# Side-chain changes in a nanobody modelled against UPF0235 protein AMJ83_07350

Target, UPF0235 protein AMJ83_07350 from Bacteria division WOR-3: MYLRIRVVPRSKQTEIKELAHNHLRVRVLSPPTDNRANKELVAILARYYNKPESSISIKKGLKSRDKLVEIQD

Starting nanobody: DVQLVESGGGLVQPGGSLRLSCAASGRTFSRYAMGWFRQAPGKEREFVVAISSDGSTEDAVSLEGRFTISRDNAKNTVYLQINSLRPEDTAVYYCASAFIFRLLSGSFKLIILYWGQGTLVTVSS

Modelled complex:
Amino acid sequence: MYLRIRVVPRSKQTEIKELAHNHLRVRVLSPPTDNRANKELVAILARYYNKPESSISIKKGLKSRDKLVEIQD
Amino acid sequence: DVQLVESGGGLVQPGGSLRLSCAASGRTFSRYAMGWFRQAPGKEREFVVAISSDGSTEDAVSLEGRFTISRDNAKNTVYLQINSLRPEDTAVYYCASAFIFRLLSGSFKLIILYWGQGTLVTVSS
């Protein structure tokens, strides 16, 4: 399964919003550094989809707020 | 990590009111959505009410507005005011911290991060 993610770092609150089918805006608390915001994003998606973090990979946009994310079965 | 401790449960008569408290410790409480859930004997834990970090609230429609959430970010505390208590409100009430997931429909659900230990409310004459 593939998701298109818009990440909003340094947010006041954590929030996921559906923008369209498989297109999410994810507000994270972490600063915009690739390592911290990306780790928080993976953790949030793992909890929501009830999947291990190891099944979640950022395929494109590691250093961008616009990401393509894969969640494996 | 966040620790959540509920208090204020007890025995109350039908028609009465009760205020529950949930003290949060550790992290930046003001950045999380908070919610109250309850679990009656033999039933699944069910959503009662939620409050976002900006103070917006959502409640379960089936509870007819009898349950009001509020938060005091200075005290790291969330409150649940329960009015017009009925015997079917008997349950263990749990505080939770959460992410908000907003659906295309405009409704939302909570993705729970941490649960409290619960406080028992018994409504009996």

The site spans a target strand (E15 to A20), nearby loops (K12 to T14, H21, L29) and a helical face (I44, R47, Y48). The nanobody's CDR3 pairs with the strand and covers the helix, while CDR1 and CDR2 meet the loops.

All structures and outcomes are computed, with each effect judged from a predicted interface and nothing measured in a lab. Numbering is sequential along each chain, and residues are the nanobody's unless marked as the target's. Each variant is compared with its parent, the best design so far.

## R31N + L104A

What happens when side chains in CDR1 and CDR3 shrink?

Prediction: The variant ranks far lower. In the parent, R31 lies against target K12 and L29, and L104 covers target E18 to A20. The variant cannot be placed reliably, so its contacts are unknown.

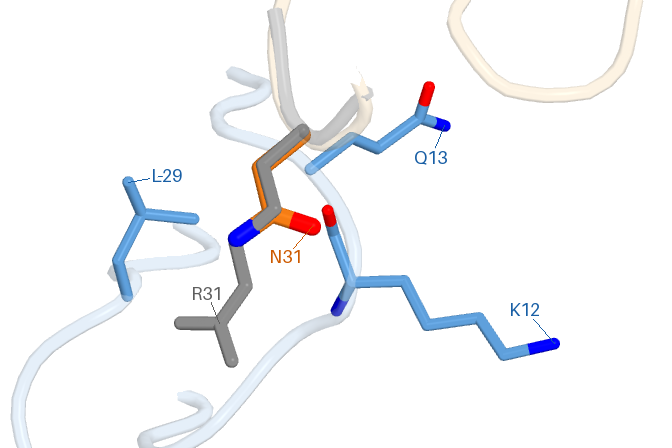
R31N is overlaid on the parent's pose near target K12, Q13 and L29, with the old side chain gray, the new orange and the target's residues blue. The close-ups each come from a single predicted structure, whose polar contacts are dashed; the text follows the consensus of the predictions, so the two can differ.

## S53A + F101V

How do alanine in CDR2 and valine in CDR3 fare?

Prediction: Computed binding goes up sharply, and this becomes the parent. A53 rests against target Q13 and hydrogen-bonds to it through the backbone. V101 keeps target I16 and Y48 but leaves target E18, which L103 picks up, while F99 gains target I16 and R47. A smaller residue at 101 may let CDR3 settle closer, though neither change is tested alone.

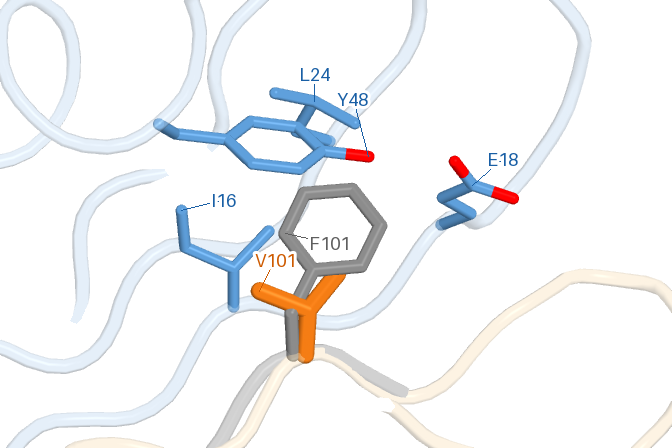
F101V is shown with target I16, E18, L24 and Y48.

## L103Y + L104K

What if neighboring CDR3 leucines become tyrosine and lysine?

Prediction: The pair underperforms badly in silico. Y103 still meets target E18, but K104 gives up target E18 and A20, holding only target L19 and bonding to its backbone. Lysine may cover this stretch less well than branched, nonpolar leucine.

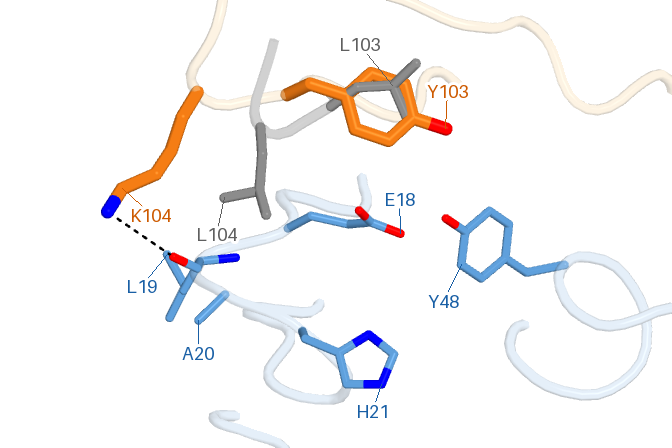
L103Y + L104K appear beside target E18 to H21 and Y48.

## R31T + F99L + L113K

What comes of two smaller side chains and a lysine facing the helix?

Prediction: Predicted affinity is lower. T31 trades target K12 for a backbone bond with target T14, and L99 trades target R47 for target E15. K113 brings positive charge close to target R47, so repulsion may contribute.

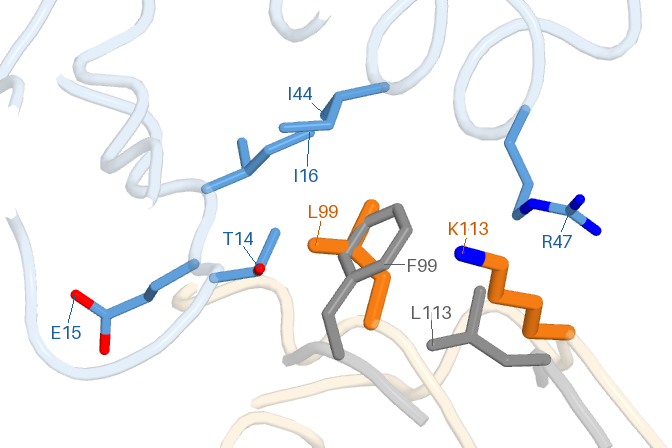
F99L + L113K are drawn with target T14, E15, I16, I44 and R47.

## R31S + L104P + K109R + L113D

How does an acid facing the helix fare alongside three other changes?

Prediction: Computed binding goes down. D113 and R109 form salt bridges with target R47 and E18 respectively, and S31 bonds to the target backbone at K12 and T14. However, P104 loses target L19 and A20 and the backbone bond to target E18, which may outweigh those gains.

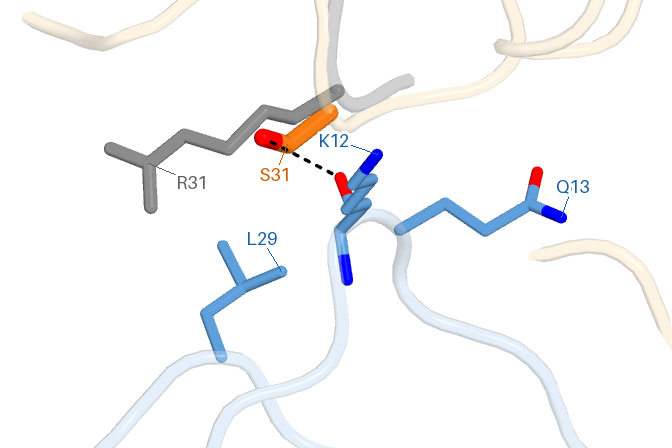
R31S is shown with target K12, Q13 and L29.

## I100P + L104N

What do proline and asparagine do along the strand?

Prediction: This variant ranks far below the parent. P100 retains a backbone bond with target I16 and adds contact with target E15. N104 holds target E18 but releases target L19 and A20, suggesting a cost from lost nonpolar packing.

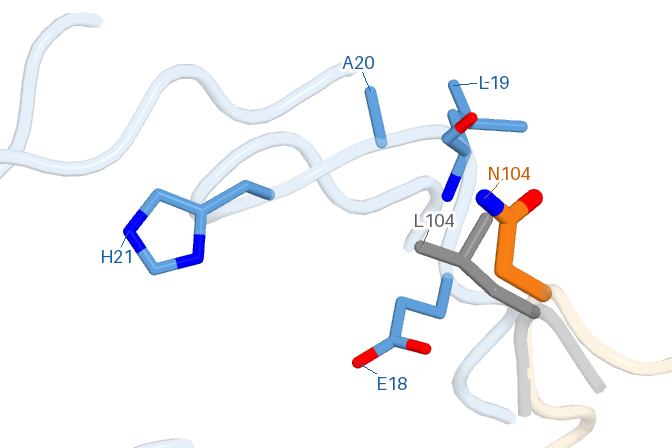
L104N appears beside target E18 to H21.

## A53S + L104P

What if serine returns to 53 and proline enters at 104?

Prediction: Predicted affinity is much lower. S53 still touches and hydrogen-bonds to target Q13, but P104 has no lasting contact. Proline lacks a backbone NH and restricts the loop, which may pull this position off the strand.

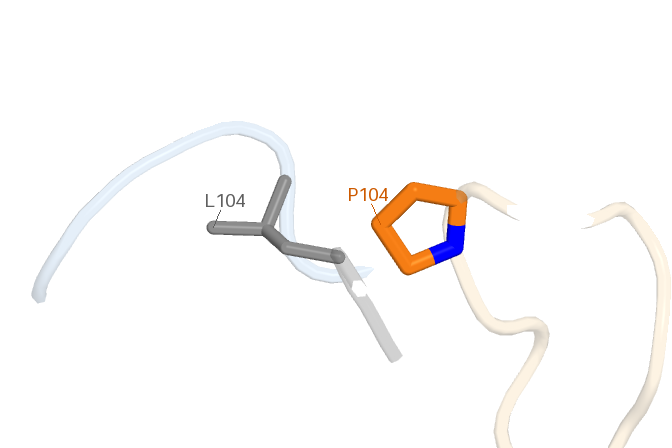
L104P is shown with the parent overlaid on the new pose and no target residue near enough to draw.

## A53I + L104I + K109R + I111L

How does a larger residue at 53 combine with three conservative swaps?

Prediction: The combination underperforms in silico. I53 loses the backbone bond to target Q13, and I104 loses both target L19 and the bond to target E18. R109 leaves target Y48, while L111 preserves its helix contacts. Shape may matter at 104 as well as hydrophobicity.

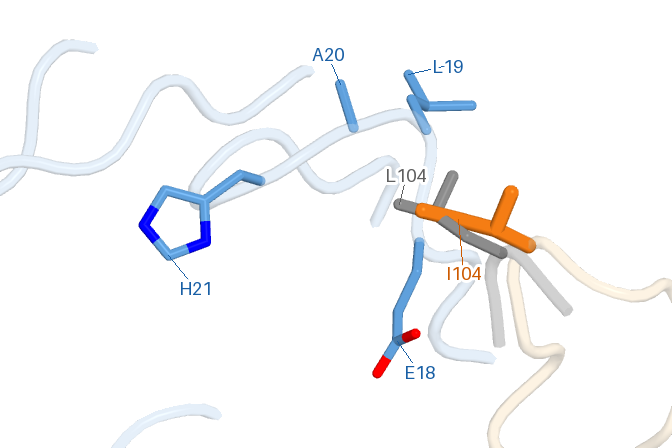
L104I is drawn with target E18 to H21.

## R31N + A53S + K109R

What follows from one polar replacement in each CDR?

Prediction: The ranking is essentially unchanged, and the parent stays. N31 swaps packing against target K12 for a bond to its backbone, S53 holds target Q13, and R109 only grazes target Y48. These shifts may be minor or may cancel.

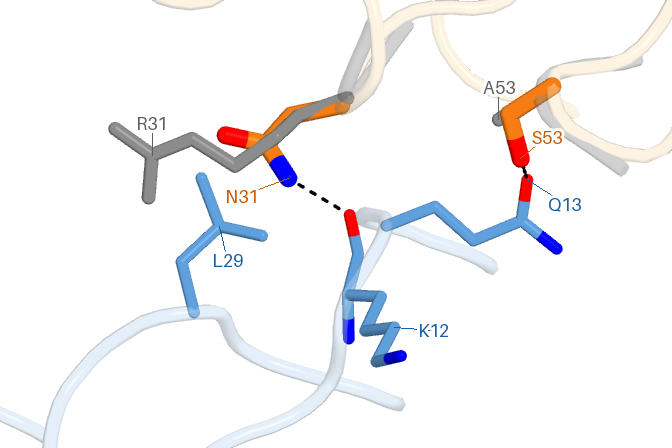
R31N + A53S appear with target K12, Q13 and L29.

## R31E + A53H + V101Y

What about a charge reversal and two added rings?

Prediction: Computed binding drops steeply. The parent uses these positions to reach target K12 and L29, target Q13, and target I16 and Y48, respectively. Crowding is possible, but no dependable pose emerges to show a cause.

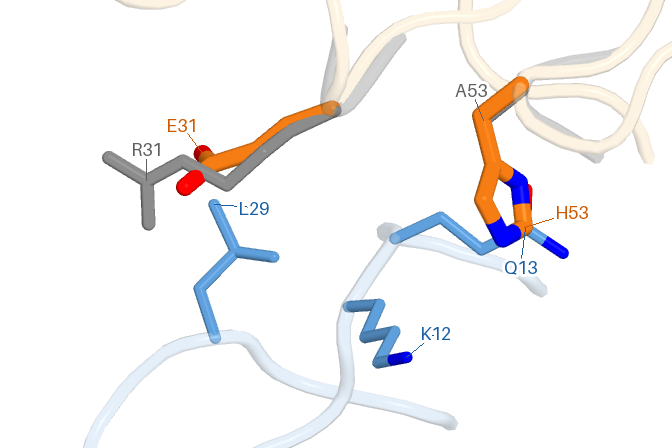
R31E + A53H are overlaid on the parent's pose near target K12, Q13 and L29.

## V101F + L104A

What if 101 grows while 104 shrinks?

Prediction: The variant ranks much lower. Its placement is uncertain, as with the earlier L104A variant. Alanine may be too short to replace leucine across target E18 to A20, although phenylalanine beside target I16 and Y48 could also contribute.

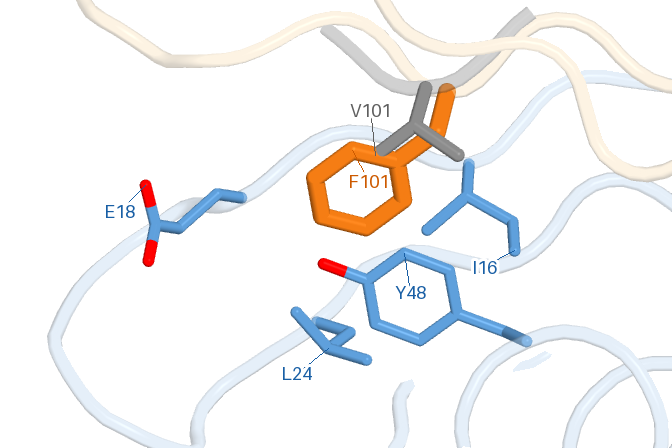
V101F is shown with target I16, E18, L24 and Y48.

## I100T + R102W + K109R

How do threonine and tryptophan along the strand fare, with arginine at 109?

Prediction: This variant outperforms the parent in silico and replaces it. T100 and W102 preserve the backbone pairing. W102 exchanges a salt bridge with target E15 for a hydrogen bond and packing, and still lies against target K17. Its broad ring may suit those long side chains, though its effect is not isolated. R109 merely brushes target Y48, and L104 loses target A20 and its bond to target E18.

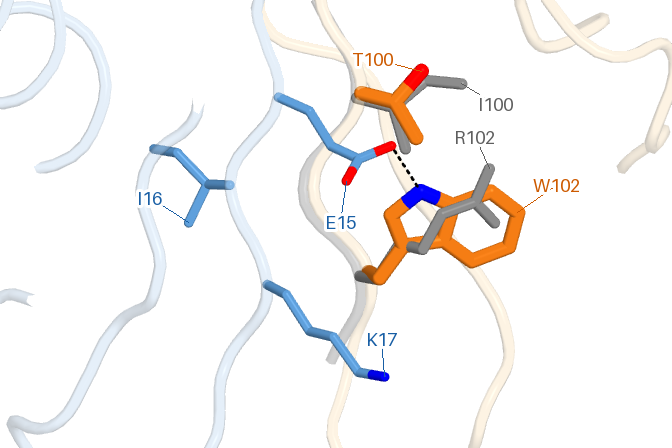
I100T + R102W appear beside target E15, I16 and K17.

## R31S + A53T + S56D

What do small polar residues in CDR1 and CDR2 do?

Prediction: Predicted affinity is lower. S31 bonds to the backbone of target K12 instead of packing against that residue, T53 adds a hydrogen bond to target Q13, and position 56 stays off the interface. The contacts do not clearly explain the decline.

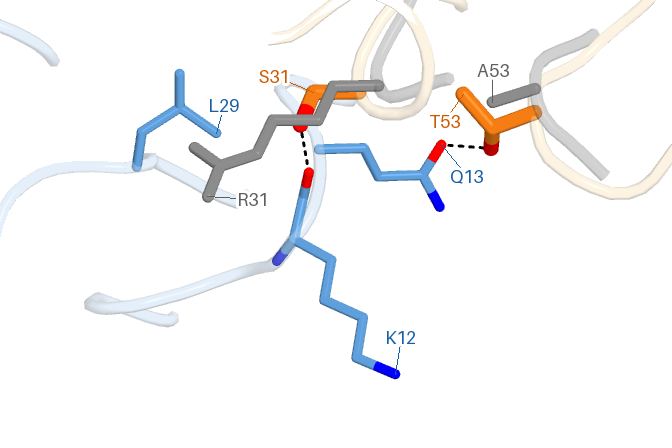
R31S + A53T are drawn with target K12, Q13 and L29.

## R31S + A53T + L113E

What if the same changes at 31 and 53 accompany glutamate at 113?

Prediction: The set ranks lower. T53 stays against target Q13, but S31 only skims target K12 to T14. E113 hardly reaches target R47, giving up leucine's packing without forming a salt bridge.

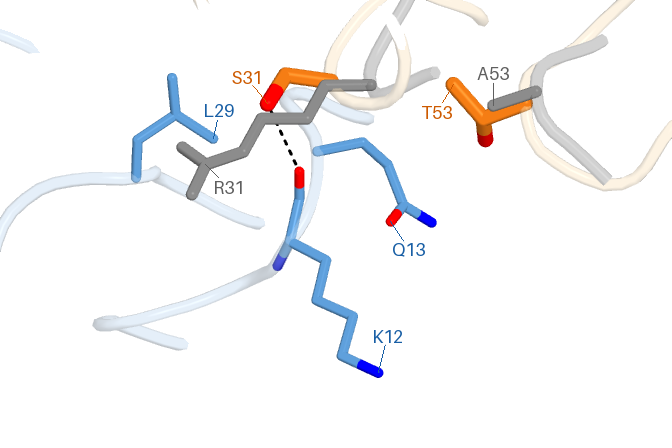
R31S + A53T are shown near target K12, Q13 and L29.

## L104F + R109K + L113H

How do rings at 104 and 113 fare with lysine restored at 109?

Prediction: Computed binding goes down sharply. F104 keeps target L19 but loses target E18, while K109 and H113 contact the helix much as before. Phenylalanine may fit the strand less well than leucine.

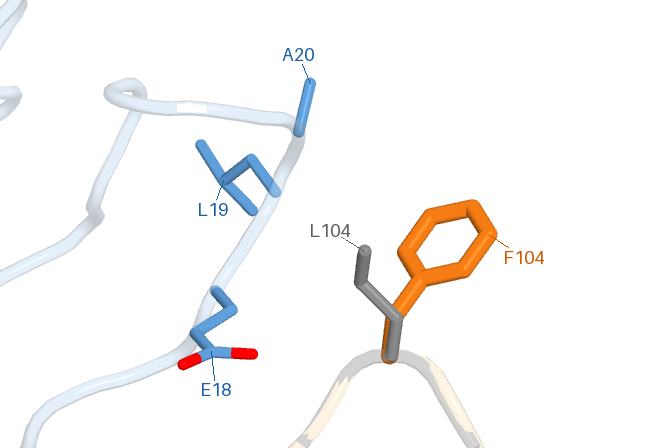
L104F appears beside target E18, L19 and A20.

## R31S + T100V + L113Q

What if 100 turns nonpolar, with serine at 31 and glutamine at 113?

Prediction: The variant underperforms by a wide margin in silico. V100 retains the backbone bond with target I16, S31 bonds to the backbone of target K12, and Q113 adds a backbone bond to target R47. These contacts leave the drop unexplained.

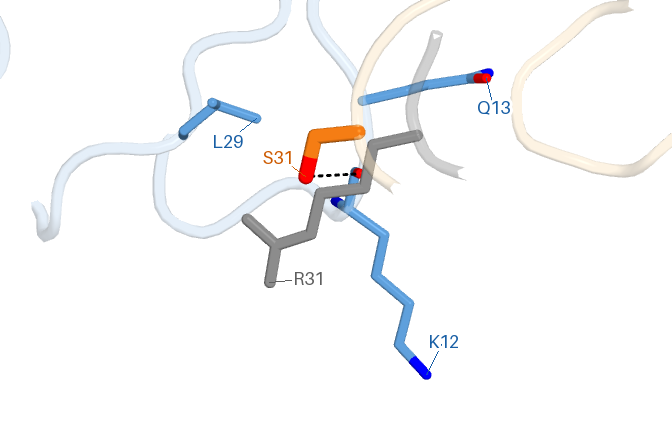
R31S is drawn with target K12, Q13 and L29.

## A53T + S56D + A98G + I112V

What happens when two polar CDR2 changes join two trims in CDR3?

Prediction: Predicted affinity is higher, and all four changes carry forward. T53 adds a hydrogen bond to target Q13, V112 keeps the backbone bond to target R47, and D56 and G98 make no lasting contact. L104 regains target A20 and its bond to target E18. A53T + S56D ranks lower when paired with R31S, so keeping R31, trimming CDR3 or both may matter.

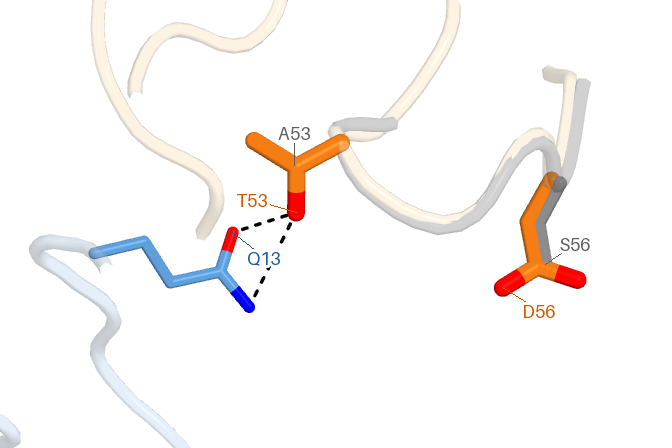
A53T + S56D are shown with target Q13.

## R31I + T100W + L104D

How do two hydrophobic replacements combine with an acid at 104?

Prediction: This variant ranks far lower. I31 meets target L29, and W100 adds target E15 while staying paired with target I16. D104 makes only glancing contact with target E18 to H21, perhaps because it is short and shares the charge of target E18.

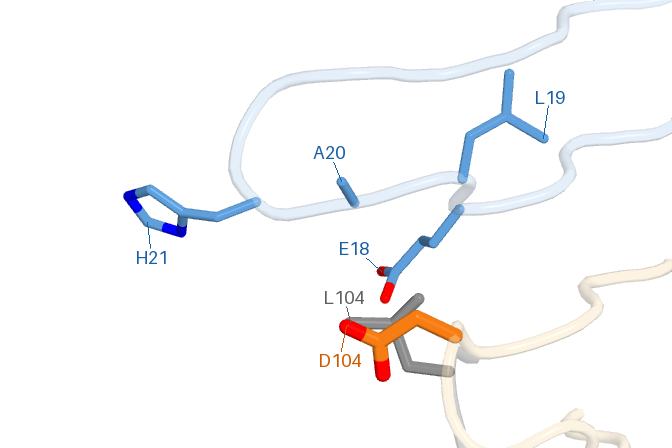
L104D appears beside target E18 to H21.

## L103A + I111Y

What if 103 shrinks and 111 gains a ring?

Prediction: Computed binding falls steeply. Position 103 remains marginal, while Y111 keeps target R47 and Y48 and bonds to the former's backbone. F99 and V112 both lose target R47, suggesting that tyrosine displaces its neighbors.

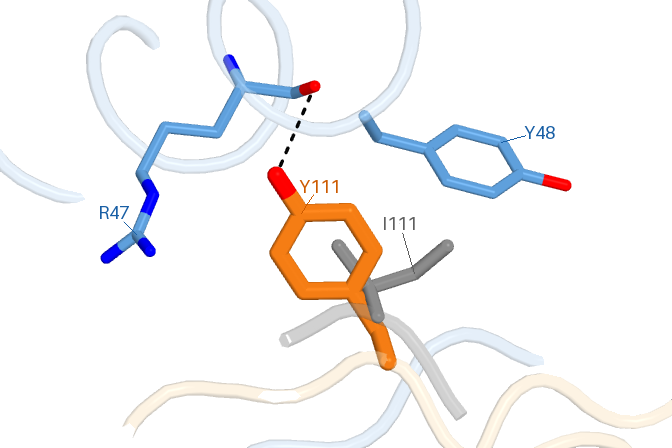
I111Y is drawn with target R47 and Y48.

## S53T + S56D + A98G + I100T + F101V + R102W + K109R + I112V

The best design overall carries these changes from the start, ranks far higher than it and has a confidently predicted interface.

Final nanobody: DVQLVESGGGLVQPGGSLRLSCAASGRTFSRYAMGWFRQAPGKEREFVVAISTDGDTEDAVSLEGRFTISRDNAKNTVYLQINSLRPEDTAVYYCASGFTVWLLSGSFRLIVLYWGQGTLVTVSS

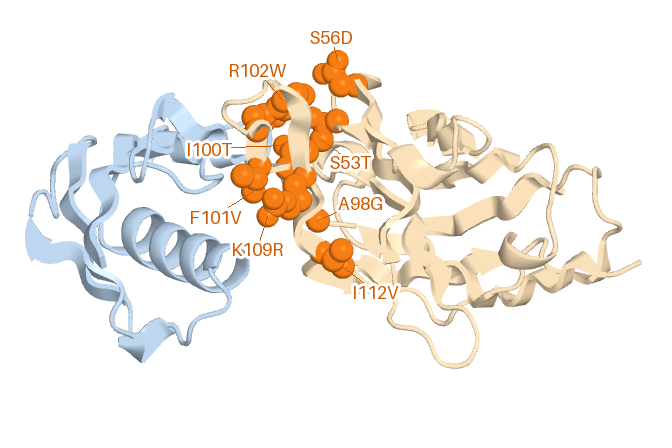
The whole final complex shows the target in pale blue, the nanobody in pale orange and the changed side chains as orange spheres.

## What this target wants from a binder

The predictions favor a CDR3 whose backbone at 100 and 102 pairs with target I16 and E18. The best design uses threonine at 100 and lays tryptophan at 102 across target E15 and K17. Leucine at 104, covering target E18 to A20, is the most consistent preference: every variant replacing it ranks lower.

Toward the helix, the predictions favor nonpolar packing on target I44, R47 and Y48 from F99, a compact V101, I111 and L113, plus a backbone bond from 112. A small residue at 53 suits target Q13, and no variant replacing R31 outranks its parent.

They disfavor rings at 101 or 111, polar or charged residues at 113, and new salt bridges gained at the expense of packing. Because every variant combines changes, each single-position preference remains an inference.